Varying a nanobody against ribosomal RNA methyltransferase H

The target is ribosomal RNA large subunit methyltransferase H from Streptococcus pyogenes serotype M3.

Target sequence: MKVKLICVGKLKERYLKDGISEYQKRLSRFCQFEMIELTDERTPDKASFADNQLIMSKEAQRIHKKIGERDFVIALAIEGKQFPSETFSELISGVTVKGYSTITFIIGGSLGLDSIIKKRANMLMSFGLLTLPHQLMRLVLTEQIYRAFMITKGSPYHK

Starting nanobody, numbered sequentially rather than by an antibody scheme: QVQLQESGGGLVQAGGSLRLSCAASGRTSSLRLMGWFRQAPGKEREFVTAILVRVDLSNYADSVKGRFTISRDNAKNTAYLQMNSLKPEDTAVYYCAGLRSVKKMTTGTVNYWGQGTQVTVSS

Every structure and outcome described here is a computed prediction, and none is a laboratory measurement.

The first candidate carries D56G/N59V in the binder's CDR2 loop. Asp56 has no steady contact with the target, while Asn59 lies against target Lys98 and hydrogen-bonds to it. As far as binding the target goes, the pair is predicted to be beneficial, and this candidate becomes the incumbent, the design on which further replacements are made. Gly56 makes no steady contact either, but Val59 trades the hydrogen bond for packing against target Val97 as well as Lys98. The added nonpolar contact may help, as may glycine's backbone freedom, but their effects cannot be separated.

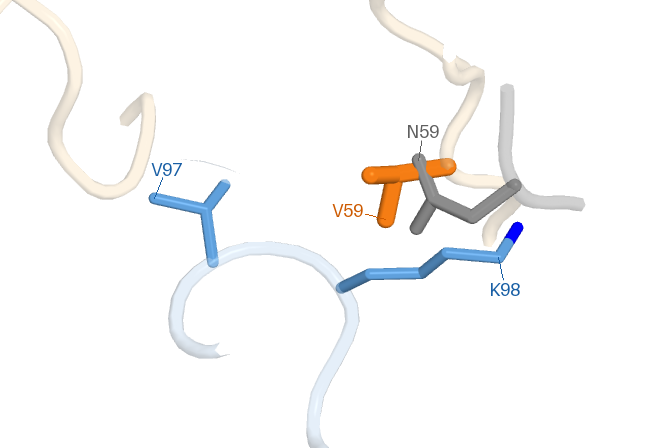
N59V beside target Val97 and Lys98, with the old side chain gray, the new one orange and target residues blue. Throughout, dashed lines are the polar contacts of just the one model drawn; the description keeps to bonds found in a majority of the models.

The next candidate, V55N/L57E, also alters CDR2. Val55 rests against target Glu90 and Leu91, and Leu57 against target Phe72 and Leu91. Where these replacements are made, predicted affinity falls steeply, and the incumbent stays. No reliable binding pose emerges. Placing an amide and a charge against a largely nonpolar surface probably costs both groups their water with little in return.

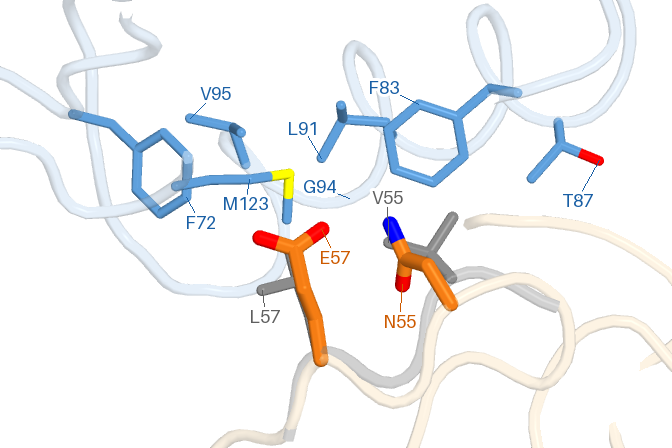
V55N/L57E laid onto the incumbent's pose, with target Phe72, Phe83, Thr87, Leu91, Gly94, Val95 and Met123.

In CDR3, V102H replaces a valine that contacts target Glu90 and Ser93. If the binder undergoes this change, its complex is expected to form much less readily, so Val102 is kept. The candidate cannot be placed on the target with confidence, which suggests that a histidine ring fits poorly where the compact valine meets the helix.

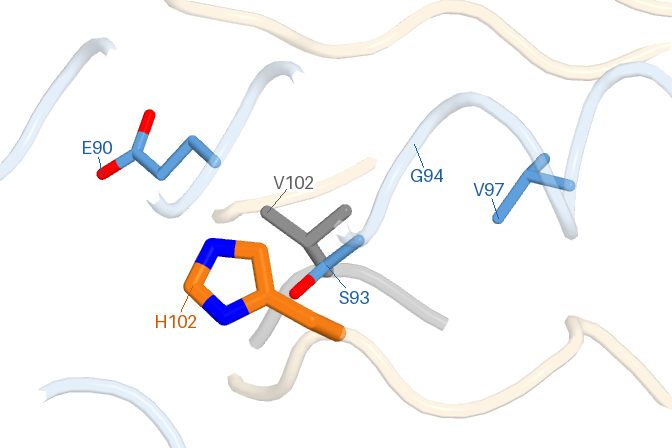
V102H with target Glu90, Ser93, Gly94 and Val97.

L57Y puts tyrosine in place of the leucine touching target Phe72 and Leu91. The prediction flags a possible large loss of affinity, and the candidate is set aside. With no dependable pose, the cause is uncertain: the ring's bulk, its polar hydroxyl or both could be unwelcome on this hydrophobic patch.

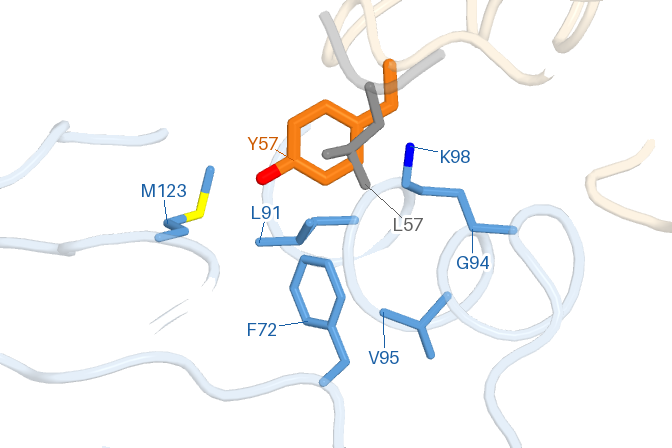
L57Y with target Phe72, Leu91, Gly94, Val95, Lys98 and Met123.

K103R changes a CDR3 lysine that only grazes target Val97. For predicted binding, the replacement is about neutral, and the incumbent keeps Lys103. Arginine brushes the same residue just as lightly, as one might expect when the charge is conserved at the edge of an interface.

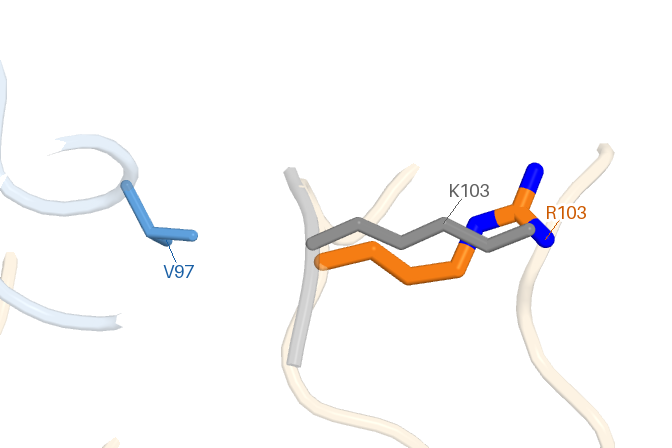
K103R beside target Val97.

L52Y alters the CDR2 leucine that lies over target Gly94. With this replacement, computed affinity drops sharply, so Leu52 remains. The binder has no convincing pose. Glycine lacks a side chain and lets a partner approach the helix closely, perhaps too closely to admit a long, rigid tyrosine.

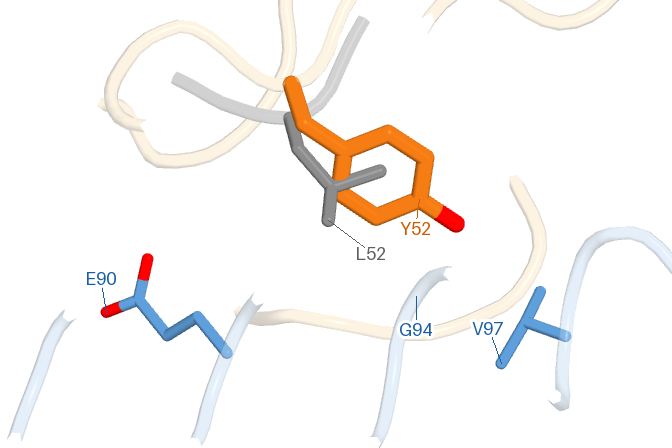
L52Y with target Glu90, Gly94 and Val97.

V102L lengthens the binder side chain that sits against target Glu90 and Ser93. With leucine here, the complex is predicted to form far less readily, and the incumbent stands. Again the pose is unresolved. Since nonpolar leucine fares badly just as histidine does, the constraint is probably one of size or shape, with short, beta-branched valine suiting the space.

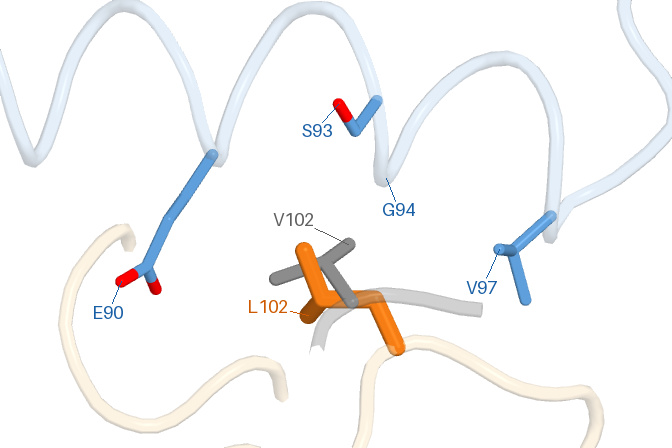
V102L with target Glu90, Ser93, Gly94 and Val97.

In CDR1, L33M replaces a leucine with no consistent target contact. The calculation signals a possible gain in affinity, and Met33 joins Gly56 and Val59 in a new incumbent. The methionine just reaches target Val97. So faint a contact hardly explains the gain, although the flexible side chain might also help the binder's loops settle.

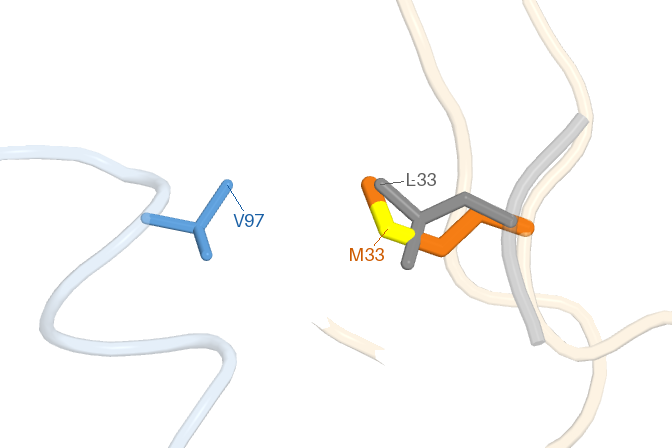
L33M beside target Val97.

V59L enlarges a valine that, in this incumbent, rests on target Lys98. In terms of modelled binding, the change is roughly neutral, and Val59 is retained. Leu59 contacts target Val97 and Lys98, as valine did when first introduced. Either aliphatic side chain appears able to cover this spot.

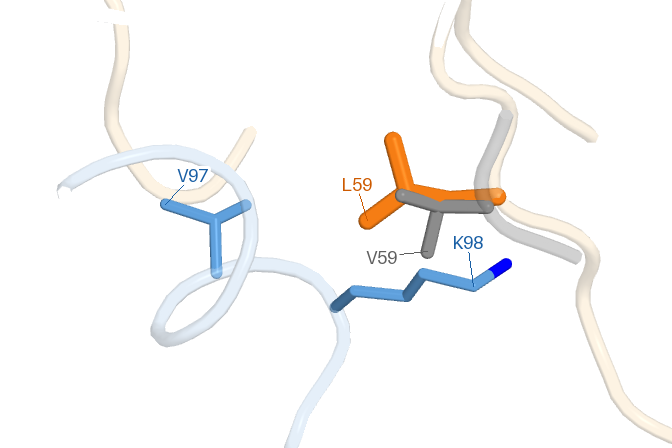
V59L with target Val97 and Lys98.

V55N now appears alone, replacing the valine that meets target Glu90 and Leu91. Where it is made, the binder's predicted affinity plunges, and the candidate is dropped. No trustworthy pose is found. Asparagine is close to valine in size, so its polarity next to target Leu91 is the likely trouble. This replacement could account for the earlier V55N/L57E result, leaving the effect of Glu57 unknown.

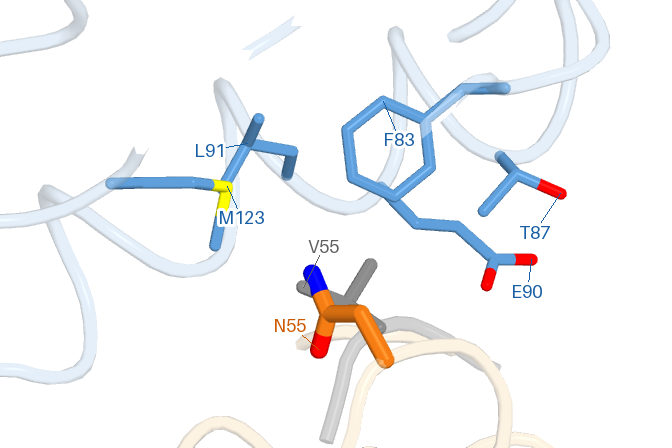
V55N laid onto the incumbent's pose, with target Phe83, Thr87, Glu90, Leu91 and Met123.

K103Y/K104F gives aromatic rings to two CDR3 positions whose lysines only skim target Val97. After both replacements, the complex is expected to assemble much less readily, so the lysines stay. Tyr103 still only skims that valine, while Phe104 packs against target Thr96 and Val97. Elsewhere, binder Leu57 gains target Leu91 but loses Gly94 and Lys98. The rings may shift how the binder sits, so that new packing in one loop disturbs another.

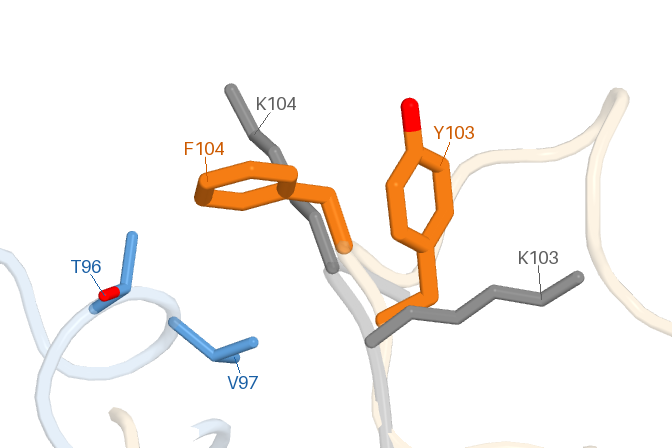
K103Y/K104F with target Thr96 and Val97.

L57F replaces a leucine that now touches target Phe72, Gly94 and Lys98. The prediction points to little or no change in affinity, and the incumbent is kept. Phe57 holds those contacts and adds target Leu91, Val95 and Met123, so a wider footprint need not make a better design. Because this ring is tolerated, the hydroxyl becomes the likelier cause of the L57Y result.

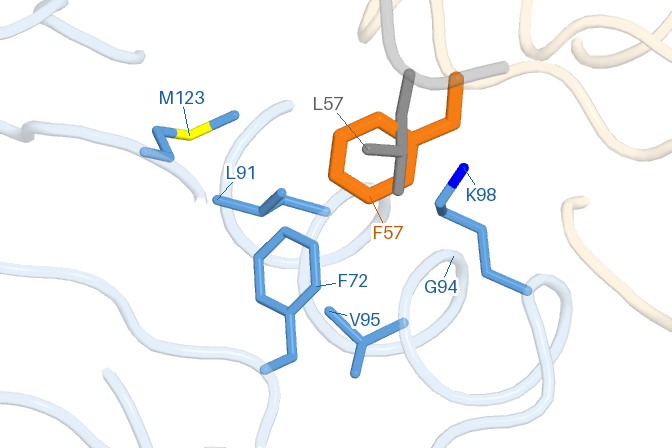
L57F with target Phe72, Leu91, Gly94, Val95, Lys98 and Met123.

L57M/S58T changes the same leucine together with its neighbor Ser58, which makes a backbone hydrogen bond to target Lys98. As far as predicted binding goes, the pair is beneficial, and both replacements enter the incumbent. Met57 keeps target Phe72, Gly94 and Lys98 and adds Val95, while Thr58 preserves the hydrogen bond. Flexible methionine may mold itself to the patch, and beta-branched threonine may steady the backbone, but neither is tested alone.

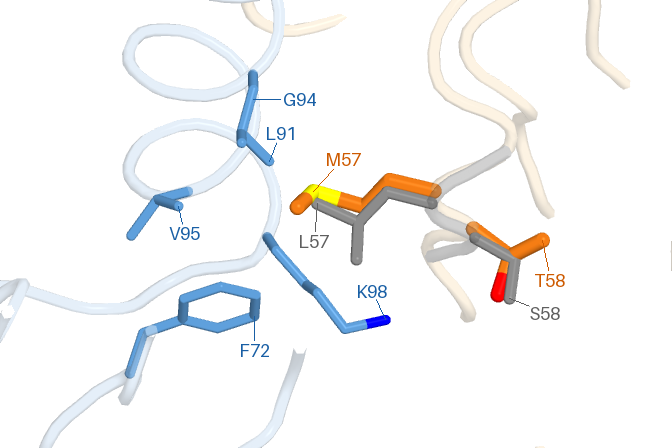
L57M/S58T with target Phe72, Leu91, Gly94, Val95 and Lys98.

R54Q/M57W replaces an arginine that forms a salt bridge with target Glu90 and the methionine lying on target Phe72, Gly94, Val95 and Lys98. With this pair, modelled affinity declines greatly, and the incumbent holds. Gln54 packs against and hydrogen-bonds with target Thr87 and Glu90, and Trp57 adds target Leu91. Binder Leu52 and Val55 also gain interactions with the glutamate. These contacts may fail to repay the lost salt bridge, or tryptophan may be too bulky.

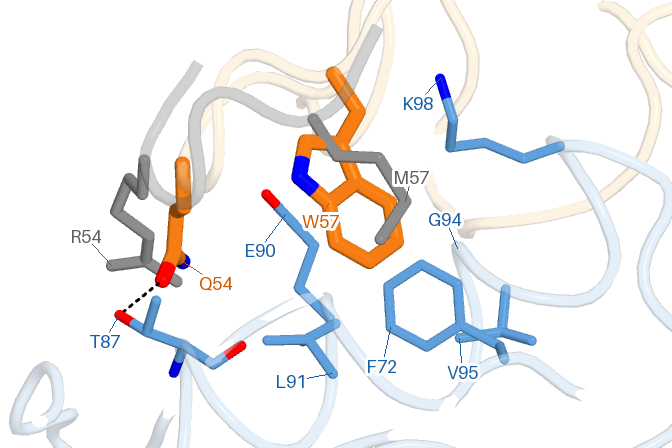
R54Q/M57W with target Phe72, Thr87, Glu90, Leu91, Gly94, Val95 and Lys98.

R32T/R54K changes both arginines, one in CDR1 and one in CDR2, that form salt bridges with target Glu90. If the binder undergoes these replacements, its complex is predicted to form less readily, so neither is adopted. Thr32 merely rests against the glutamate, and Lys54 has only glancing contact with it and target Thr87. Both bridges vanish even though lysine is positive, suggesting that arginine's reach and geometry matter along with its charge.

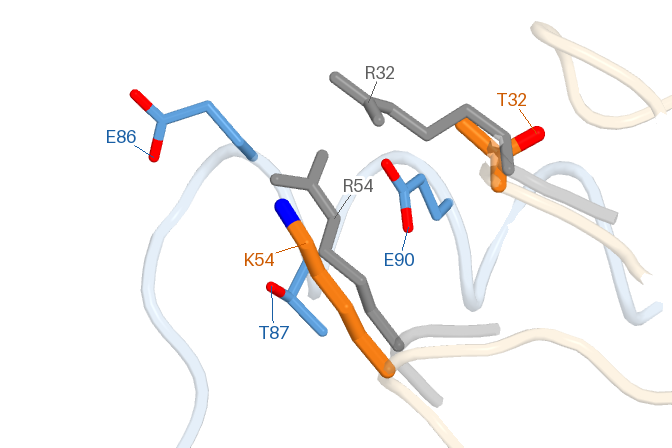
R32T/R54K with target Glu86, Thr87 and Glu90.

R32N replaces only the CDR1 arginine paired with target Glu90. The computation flags a possible severe loss of affinity, and Arg32 stays. Asn32 scarcely reaches the glutamate, and binder Val102 loses contact with it. Binder Arg54 gains packing against target Thr87 and a backbone hydrogen bond with Glu90, apparently too little to offset the missing salt bridge. The contacts do not clearly explain why this fares worse than R32T/R54K.

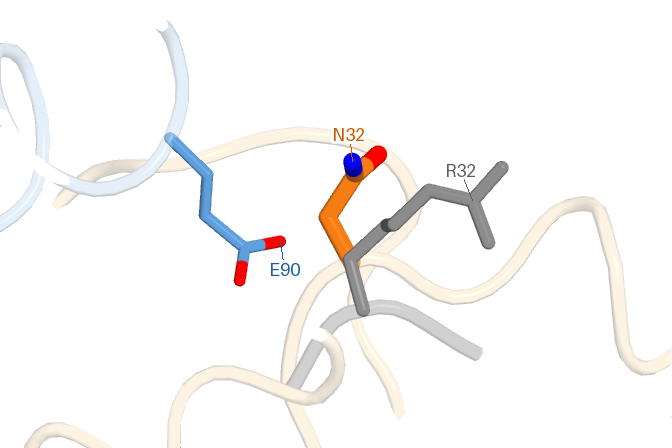
R32N beside target Glu90.

M57Y/V59W replaces the methionine covering target Phe72, Gly94, Val95 and Lys98 and the valine touching target Val97 and Lys98. For binding, the pair is predicted to be highly detrimental, and the incumbent is unchanged. Trp59 keeps valine's partners, but Tyr57 retains only target Phe72 and Lys98. Binder Thr58 loses its backbone hydrogen bond, binder Val55 loses target Glu90, and binder Lys65 comes near the like-charged target Lys98. The large rings plausibly displace CDR2, although tyrosine's earlier result means that tryptophan need not be at fault.

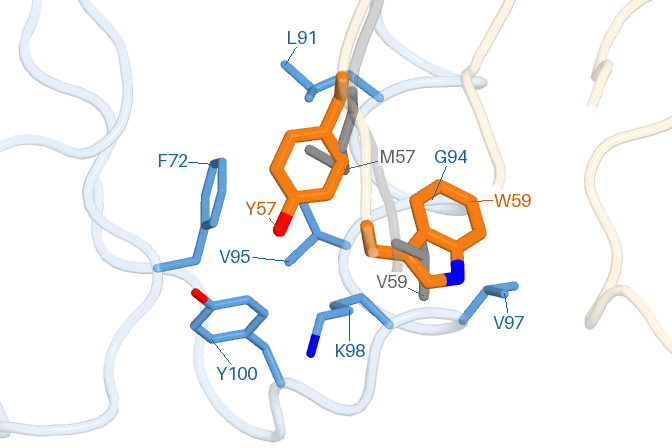
M57Y/V59W with target Phe72, Leu91, Gly94, Val95, Val97, Lys98 and Tyr100.

The best design overall therefore carries L33M/D56G/L57M/S58T/N59V. It is predicted to be far better than the starting nanobody, and its interface is modelled with confidence.

Final sequence: QVQLQESGGGLVQAGGSLRLSCAASGRTSSLRMMGWFRQAPGKEREFVTAILVRVGMTVYADSVKGRFTISRDNAKNTAYLQMNSLKPEDTAVYYCAGLRSVKKMTTGTVNYWGQGTQVTVSS

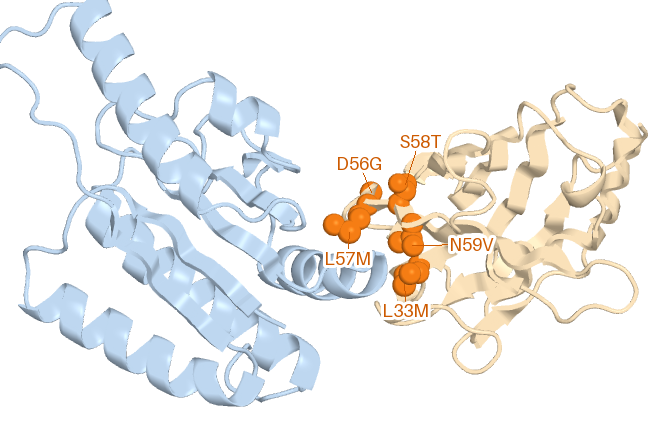
The whole final complex, with the target pale blue, the binder pale orange and side chains that differ from the start as orange spheres.

The predictions favor a binder that combines charge pairing with closely fitted nonpolar packing along the target's helical surface. Binder Arg32 and Arg54 both form salt bridges with target Glu90, and every candidate that gives up either one fares worse. Compact valines suit binder position 55, against target Thr87, Glu90 and Leu91, and position 102, against target Glu90 and Ser93. Position 57 favors a hydrophobic side chain over target Phe72, Gly94, Val95 and Lys98: leucine and phenylalanine serve about equally, and methionine does best when accompanied by Thr58, which keeps the backbone hydrogen bond to target Lys98. Valine or leucine at position 59 covers target Val97 and Lys98, and methionine is preferred at position 33 despite making little contact.

The predictions disfavor polar asparagine at binder position 55, tyrosine at 52 or 57, larger side chains at 102, and paired aromatic rings at 103 and 104. They favor keeping the salt bridges and the close fit of CDR2 over adding contacts through bulk.